The target is a thioredoxin family protein.

Target sequence: MNVGIVFFGASWCRPCKAAWPLTQRMAEEFGVALDYVDVEYGDNRANDVTAIPTVRAYDEHGDMVAEIRGNVSQGQLDAFFGELS

Starting nanobody, numbered sequentially along the chain: EVQLVESGGGLVQAGDSLRLSCTASGRIPSRAAMAWFRQAPGKEREFVSVIILKFDYTDYADSVRGRFSISADSAKNTVYLQMNSLKPEDTAVYYCAVGEIYGGKDPYEEDAYDHWGQGTQVTVSS

All structures and effects here are computed, with designs judged by interface scores rather than by experiment.

## Design 1: D59W/G103P/Y108N

Binder D59 in CDR2 grazes target R14. In CDR3, G103 grazes target E40 and Y41, and Y108 rests against target R14.

The design is level with the start by the score, so the start remains the incumbent. W59 packs against target R14 and P15, P103 meets target Y41, and binder D106 gains a salt bridge to R14. These gains may be offset by losses: N108 only brushes R14, binder Y57 leaves target I52, and G104 loses its backbone hydrogen bond to Y41.

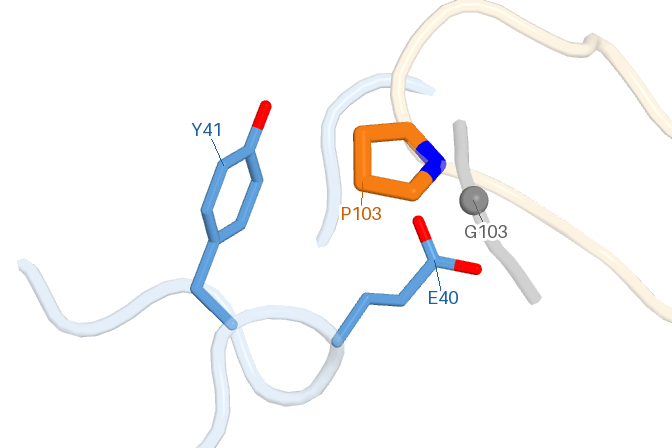
G103P beside target E40 and Y41, with the old side chain gray, the new one orange and target residues blue. Throughout, dashed lines are the polar contacts of just the one model drawn; the description keeps to bonds found in a majority of the models.

## Design 2: F55L/Y57S/K105R

In CDR2, F55 contacts target V39 and I52, with a backbone-to-backbone hydrogen bond to the latter. Binder Y57 covers target W12, C13, P15 and I52 and hydrogen-bonds to the R14 backbone. K105 in CDR3 skims target W12.

By the score this design is far inferior, and no reliable complex is predicted. Removing both aromatic rings probably strips away much of the nonpolar contact.

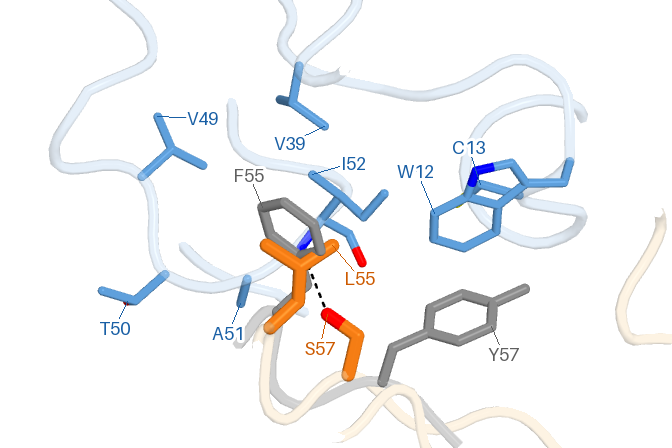
F55L and Y57S near target W12, C13, V39 and I52.

## Design 3: I52T/Y57F

Binder I52 in CDR2 lies against target W12, which Y57 also contacts while hydrogen-bonding to the target's R14 backbone.

The result is far inferior by the score, with no dependable binding mode. Threonine offers less nonpolar surface and phenylalanine lacks the hydroxyl; either could matter.

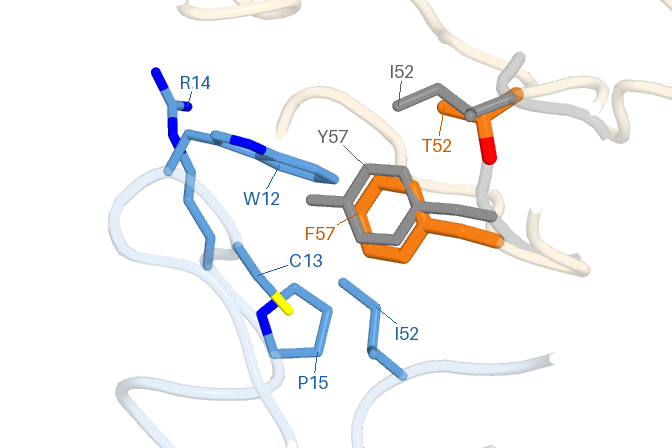
Y57F and I52T near target W12, R14 and I52.

## Design 4: R31W/I52L/P107L

Binder R31 in CDR1 grazes target E40, while binder I52 and P107 in CDR3 both press on target W12.

The score rates this design far inferior, and its placement is uncertain. Reshaping two W12 contacts while adding a bulky indole may spoil the fit.

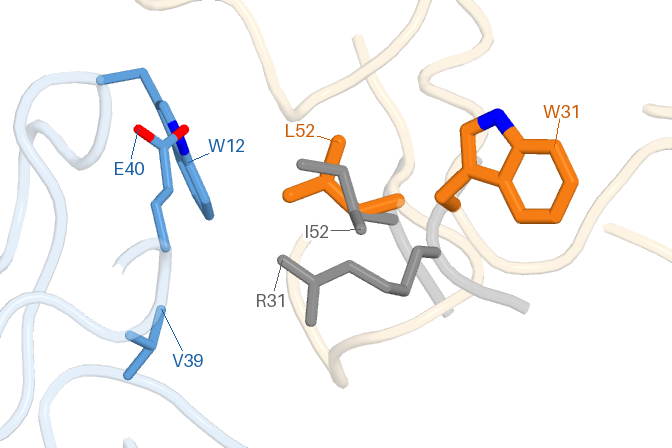
R31W and I52L near target W12, V39 and E40.

## Design 5: I28L/Y102R/G103P

Binder I28 in CDR1 has no consistent target contact. Y102 skims target E40, and G103 skims E40 and Y41.

This design is superior by the score and becomes the incumbent. R102 makes a backbone hydrogen bond to target E40, P103 packs against E40 and Y41, and L28 stays off the interface. Binder I101 also reaches E40 and R31 bonds to the target's V39 backbone, while G104 loses its Y41 bond. Proline may steady CDR3 here, though it also appeared in design 1 without a net gain.

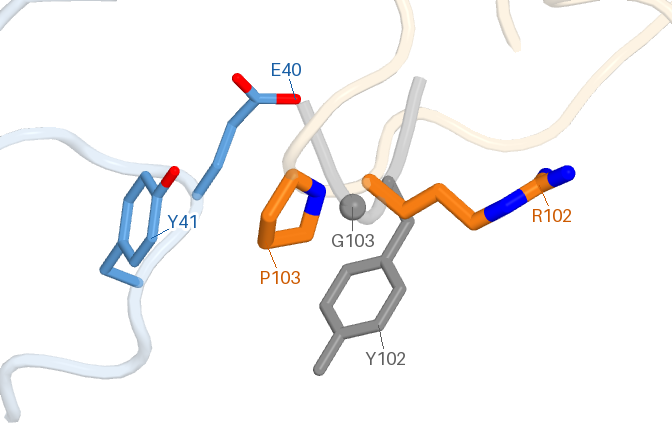
G103P and Y102R beside target E40 and Y41.

## Design 6: R31L/F55V/D56V/Y108K

Binder R31 bonds to the target's V39 backbone, and F55 contacts target V39, A51 and I52. Binder D56 in CDR2 touches target A51 and forms a salt bridge with R69; Y108 lies against target W12 and R14.

The variant proves far inferior by the score and yields no trustworthy complex. Losing two polar links and two rings together is probably too much.

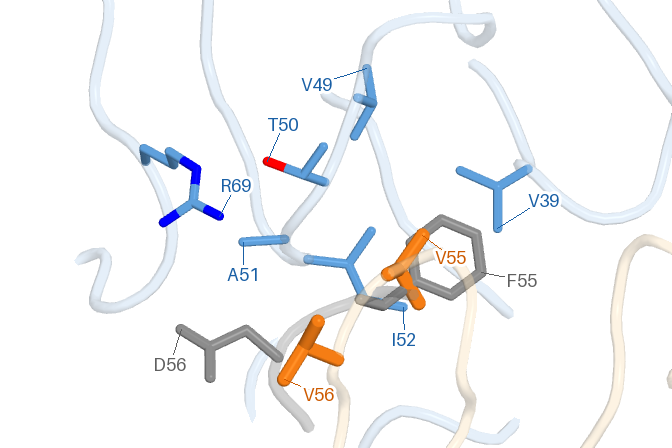
F55V and D56V near target V39, A51, I52 and R69.

## Design 7: Y57D/I101L/K105I/P107T

Binder Y57, I101 and P107 all contact target W12, with Y57 extending to C13, P15 and I52, and I101 to E40. K105 brushes target W12 and E40.

Against the incumbent, this is far inferior by the score, with no convincing placement. A carboxylate at 57 plausibly suits the nonpolar patch poorly, though all four substitutions border W12.

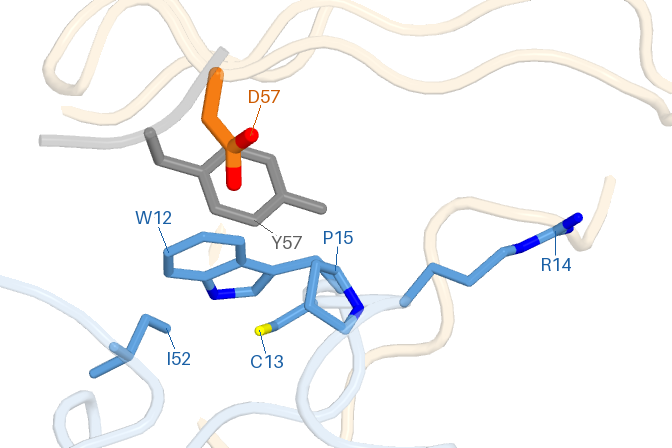
Y57D near target W12, C13, P15 and I52.

## Design 8: F55N/Y57F/Y108W

Binder F55 sits against target V39, A51 and I52, Y57 spans target W12 to P15 and I52, and Y108 contacts W12 and R14.

The design scores as far inferior, and the model cannot place it reliably. A small polar asparagine seems a poor replacement for the F55 ring, but its effect is not isolated.

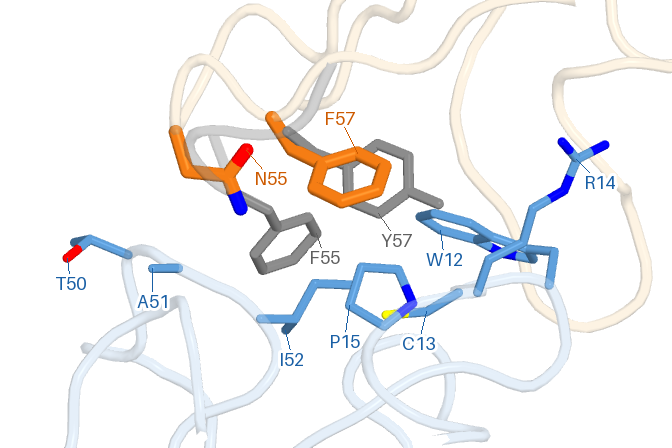
F55N and Y57F, overlaid on the earlier design's pose, near target W12, A51 and I52.

## Design 9: D56N/Y57A/Y108E

Binder D56 pairs with target R69, Y57 covers the target's W12 patch, and Y108 meets W12 and R14.

It is far inferior by the score, without a credible complex. Asparagine gives up the charge pair and alanine the ring, and both losses may contribute.

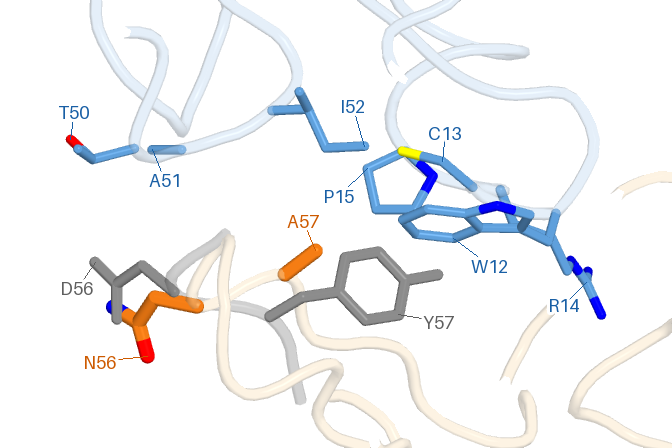
Y57A and D56N near target W12, A51 and I52.

## Design 10: I52L/Y57R/R102W/P103G

Binder I52 and Y57 contact target W12. R102 makes a backbone bond to target E40, and P103 rests on E40 and Y41.

The score places this design far below the incumbent, and the binding mode is unresolved. Putting a charge on the nonpolar patch while loosening CDR3 may disturb two contact regions at once.

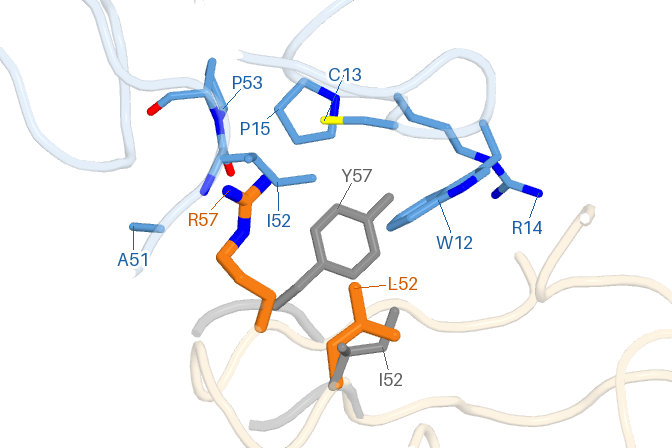
Y57R and I52L, overlaid on the earlier design's pose, near target W12, C13 and I52.

## Design 11: A33L/D106K

Binder A33 in CDR1 makes no lasting target contact, and D106 in CDR3 grazes target W12.

The pair is superior by the score and is carried forward. L33 remains off the target, and K106 only brushes target S11 and W12. Elsewhere, binder R31 bonds to the target's E40 backbone, K54 to its N47 backbone, and F55 reaches target V49. Binder Y57 loses target R14 and P15, and I101 loses W12. The benefit therefore looks indirect, perhaps a shift in how the loops sit.

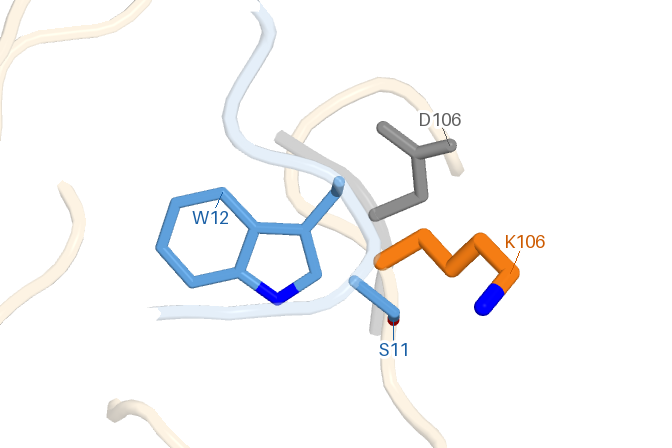
D106K beside target S11 and W12.

## Design 12: I52T/K54F/Y57R/P107G

Binder I52, Y57 and P107 surround target W12, with Y57 now bonding to its backbone. K54 in CDR2 hydrogen-bonds to the backbones of target N47 and V49.

This combination is far inferior by the score and has no reliable predicted placement. It probably thins the packing around W12, and phenylalanine cannot supply lysine's side-chain hydrogen bonds.

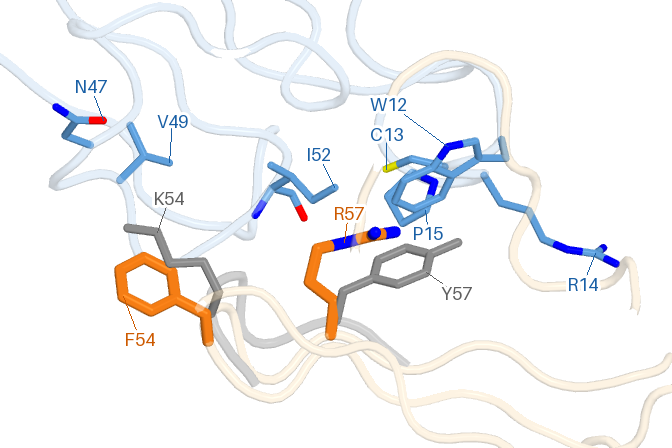
Y57R and K54F, overlaid on the earlier design's pose, near target W12, N47 and V49.

## Design 13: M34L/I52L/Y57W/Y108S

Binder M34 in CDR1 has no regular target contact. Binder I52 rests on target W12 and Y108 grazes it, while Y57 bonds to its backbone and contacts target W12, C13 and I52.

By the score the design is superior, making it the incumbent. L52 and W57 keep their predecessors' packing partners, though the hydrogen bond at 57 disappears; L34 and S108 stay clear of the target. Binder I101 trades target E40 for W12 and V39, and G104 loses a backbone bond to E40. The broad indole may cover the patch better. I52L is tolerated here, suggesting that its companions caused the trouble in designs 4 and 10.

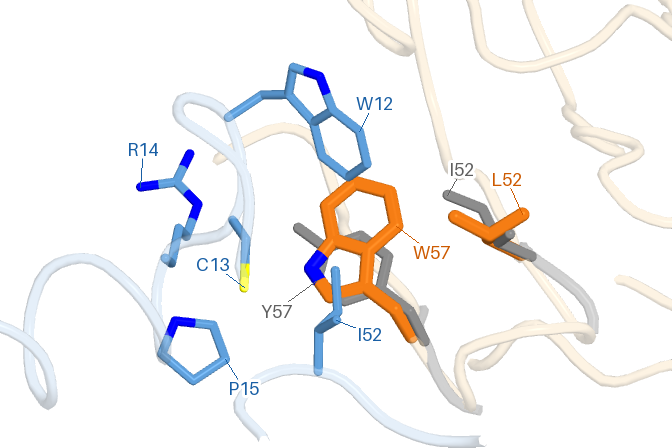
Y57W and I52L near target W12, C13 and I52.

## Design 14: D56L

Binder D56 touches target A51 and forms the salt bridge with R69.

The substitution is inferior by the score. L56 keeps the A51 contact but cannot pair with R69, which points to the charge as the useful feature.

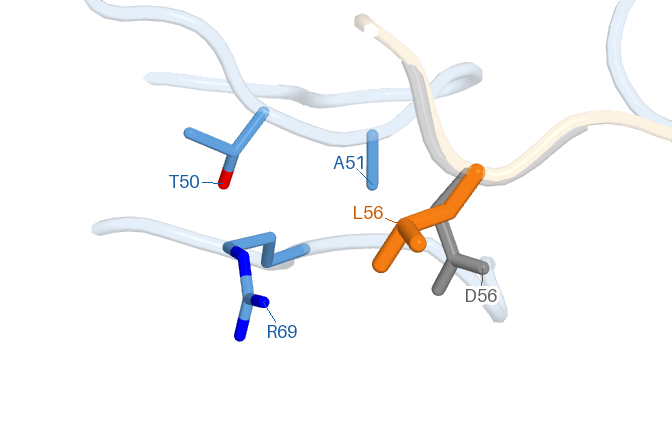
D56L near target T50, A51 and R69.

## Design 15: R31N

Binder R31 hydrogen-bonds to the target's V39 backbone.

The score finds this variant inferior. N31 holds no steady contact, binder K54 loses its bonds to target N47 and V49, and P103 leaves target E40. Arginine's reach probably helps position the neighbouring loops.

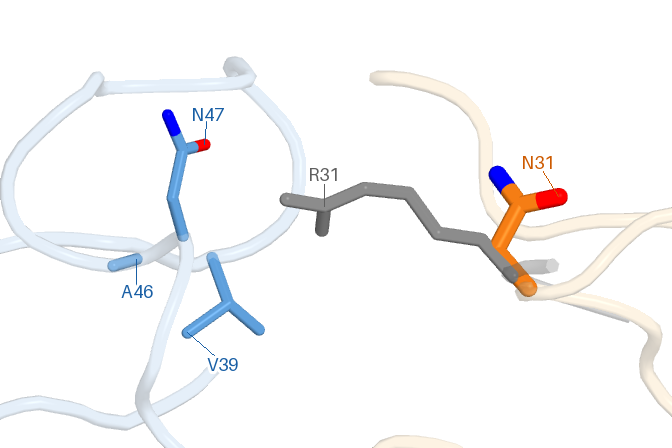
R31N near target V39, A46 and N47.

## Design 16: R31K/I101F/G104S/P107G

Binder R31 bonds to the target's V39 backbone, I101 contacts target W12 and V39, G104 skims target E40, and P107 rests on W12.

The outcome is far inferior by the score, with no dependable complex. Phenylalanine may crowd W12 while glycine removes support, and lysine may not reproduce arginine's bonding geometry.

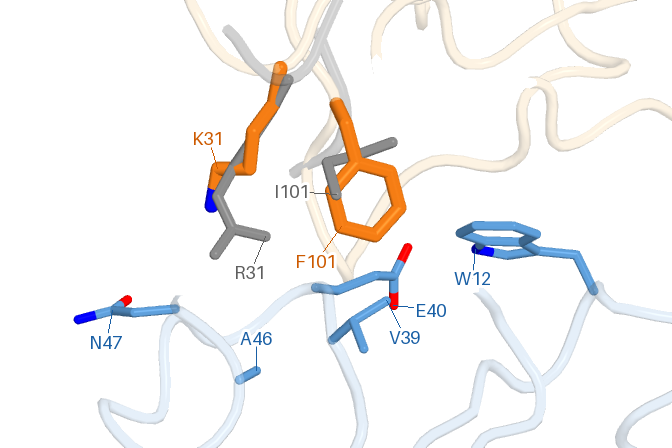
I101F and R31K, overlaid on the earlier design's pose, near target W12, V39 and E40.

## Design 17: L53P

Binder L53 in CDR2 has no persistent target contact.

This design is superior by the score and takes over as the incumbent. P53 also stays off the target, so contacts do not explain the gain. Proline may stiffen the loop that presents binder residues 52 to 57.

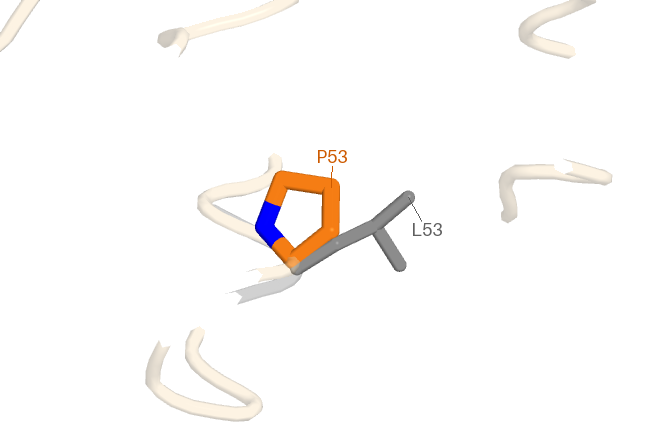
L53P, with no target residue close enough to be drawn.

## Design 18: D56Q/G104S

Binder D56 contacts target A51 and pairs with R69, while G104 grazes target E40.

The design is inferior by the score. Q56 keeps A51 and bonds to the target's T50 backbone but loses the salt bridge, and S104 has no steady contact. As with D56L, the missing charge is a likely cause, though G104S may contribute.

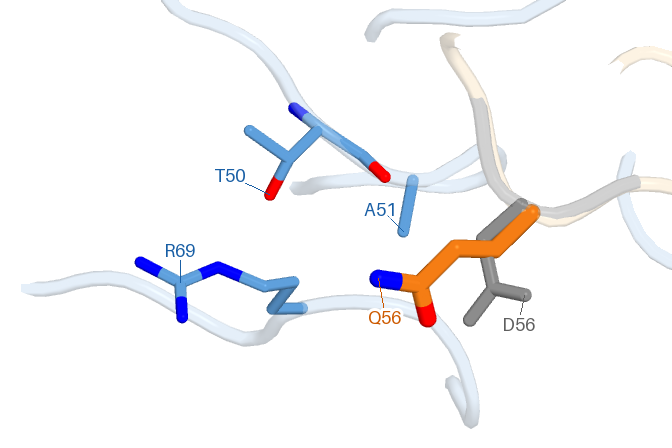
D56Q near target T50, A51 and R69.

## What the predictions favor

Design 17 is the overall best, far superior to the start by the score and with a confidently predicted interface. It carries I28L/A33L/M34L/I52L/L53P/Y57W/Y102R/G103P/D106K/Y108S.

Final sequence: EVQLVESGGGLVQAGDSLRLSCTASGRLPSRALLAWFRQAPGKEREFVSVILPKFDWTDYADSVRGRFSISADSAKNTVYLQMNSLKPEDTAVYYCAVGEIRPGKKPSEEDAYDHWGQGTQVTVSS

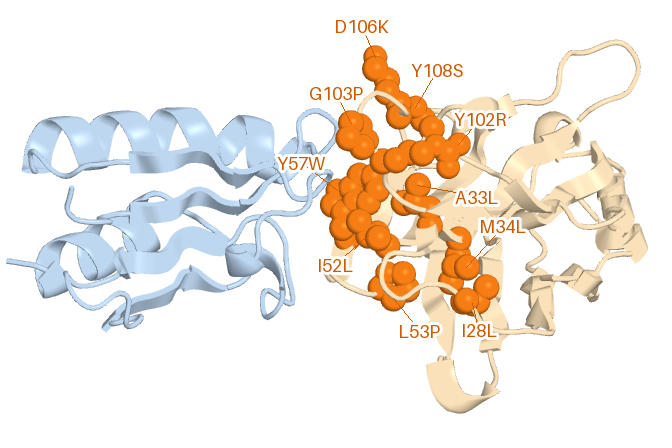
The final complex, with the target pale blue, the binder pale orange and side chains that differ from the start as orange spheres.

The predictions favor nonpolar packing around target W12, supplied by binder L52, I101, P107 and a large aromatic at 57, either tyrosine or tryptophan. Binder F55 adds a ring against target V39, V49, A51 and I52, plus a backbone hydrogen bond to that isoleucine.

Around this core, the models favor arginine at binder 31 for the target's V39 backbone, lysine at 54 for the N47 and V49 backbones, and aspartate at 56 for target R69. Proline suits binder 103, against target E40 and Y41, and 53, away from the surface.

The predictions argue against neutralizing binder D56 or swapping R31 for a short side chain. Small or charged residues at 57, and replacements of F55 or P107, appear only in far inferior designs, though always alongside other substitutions.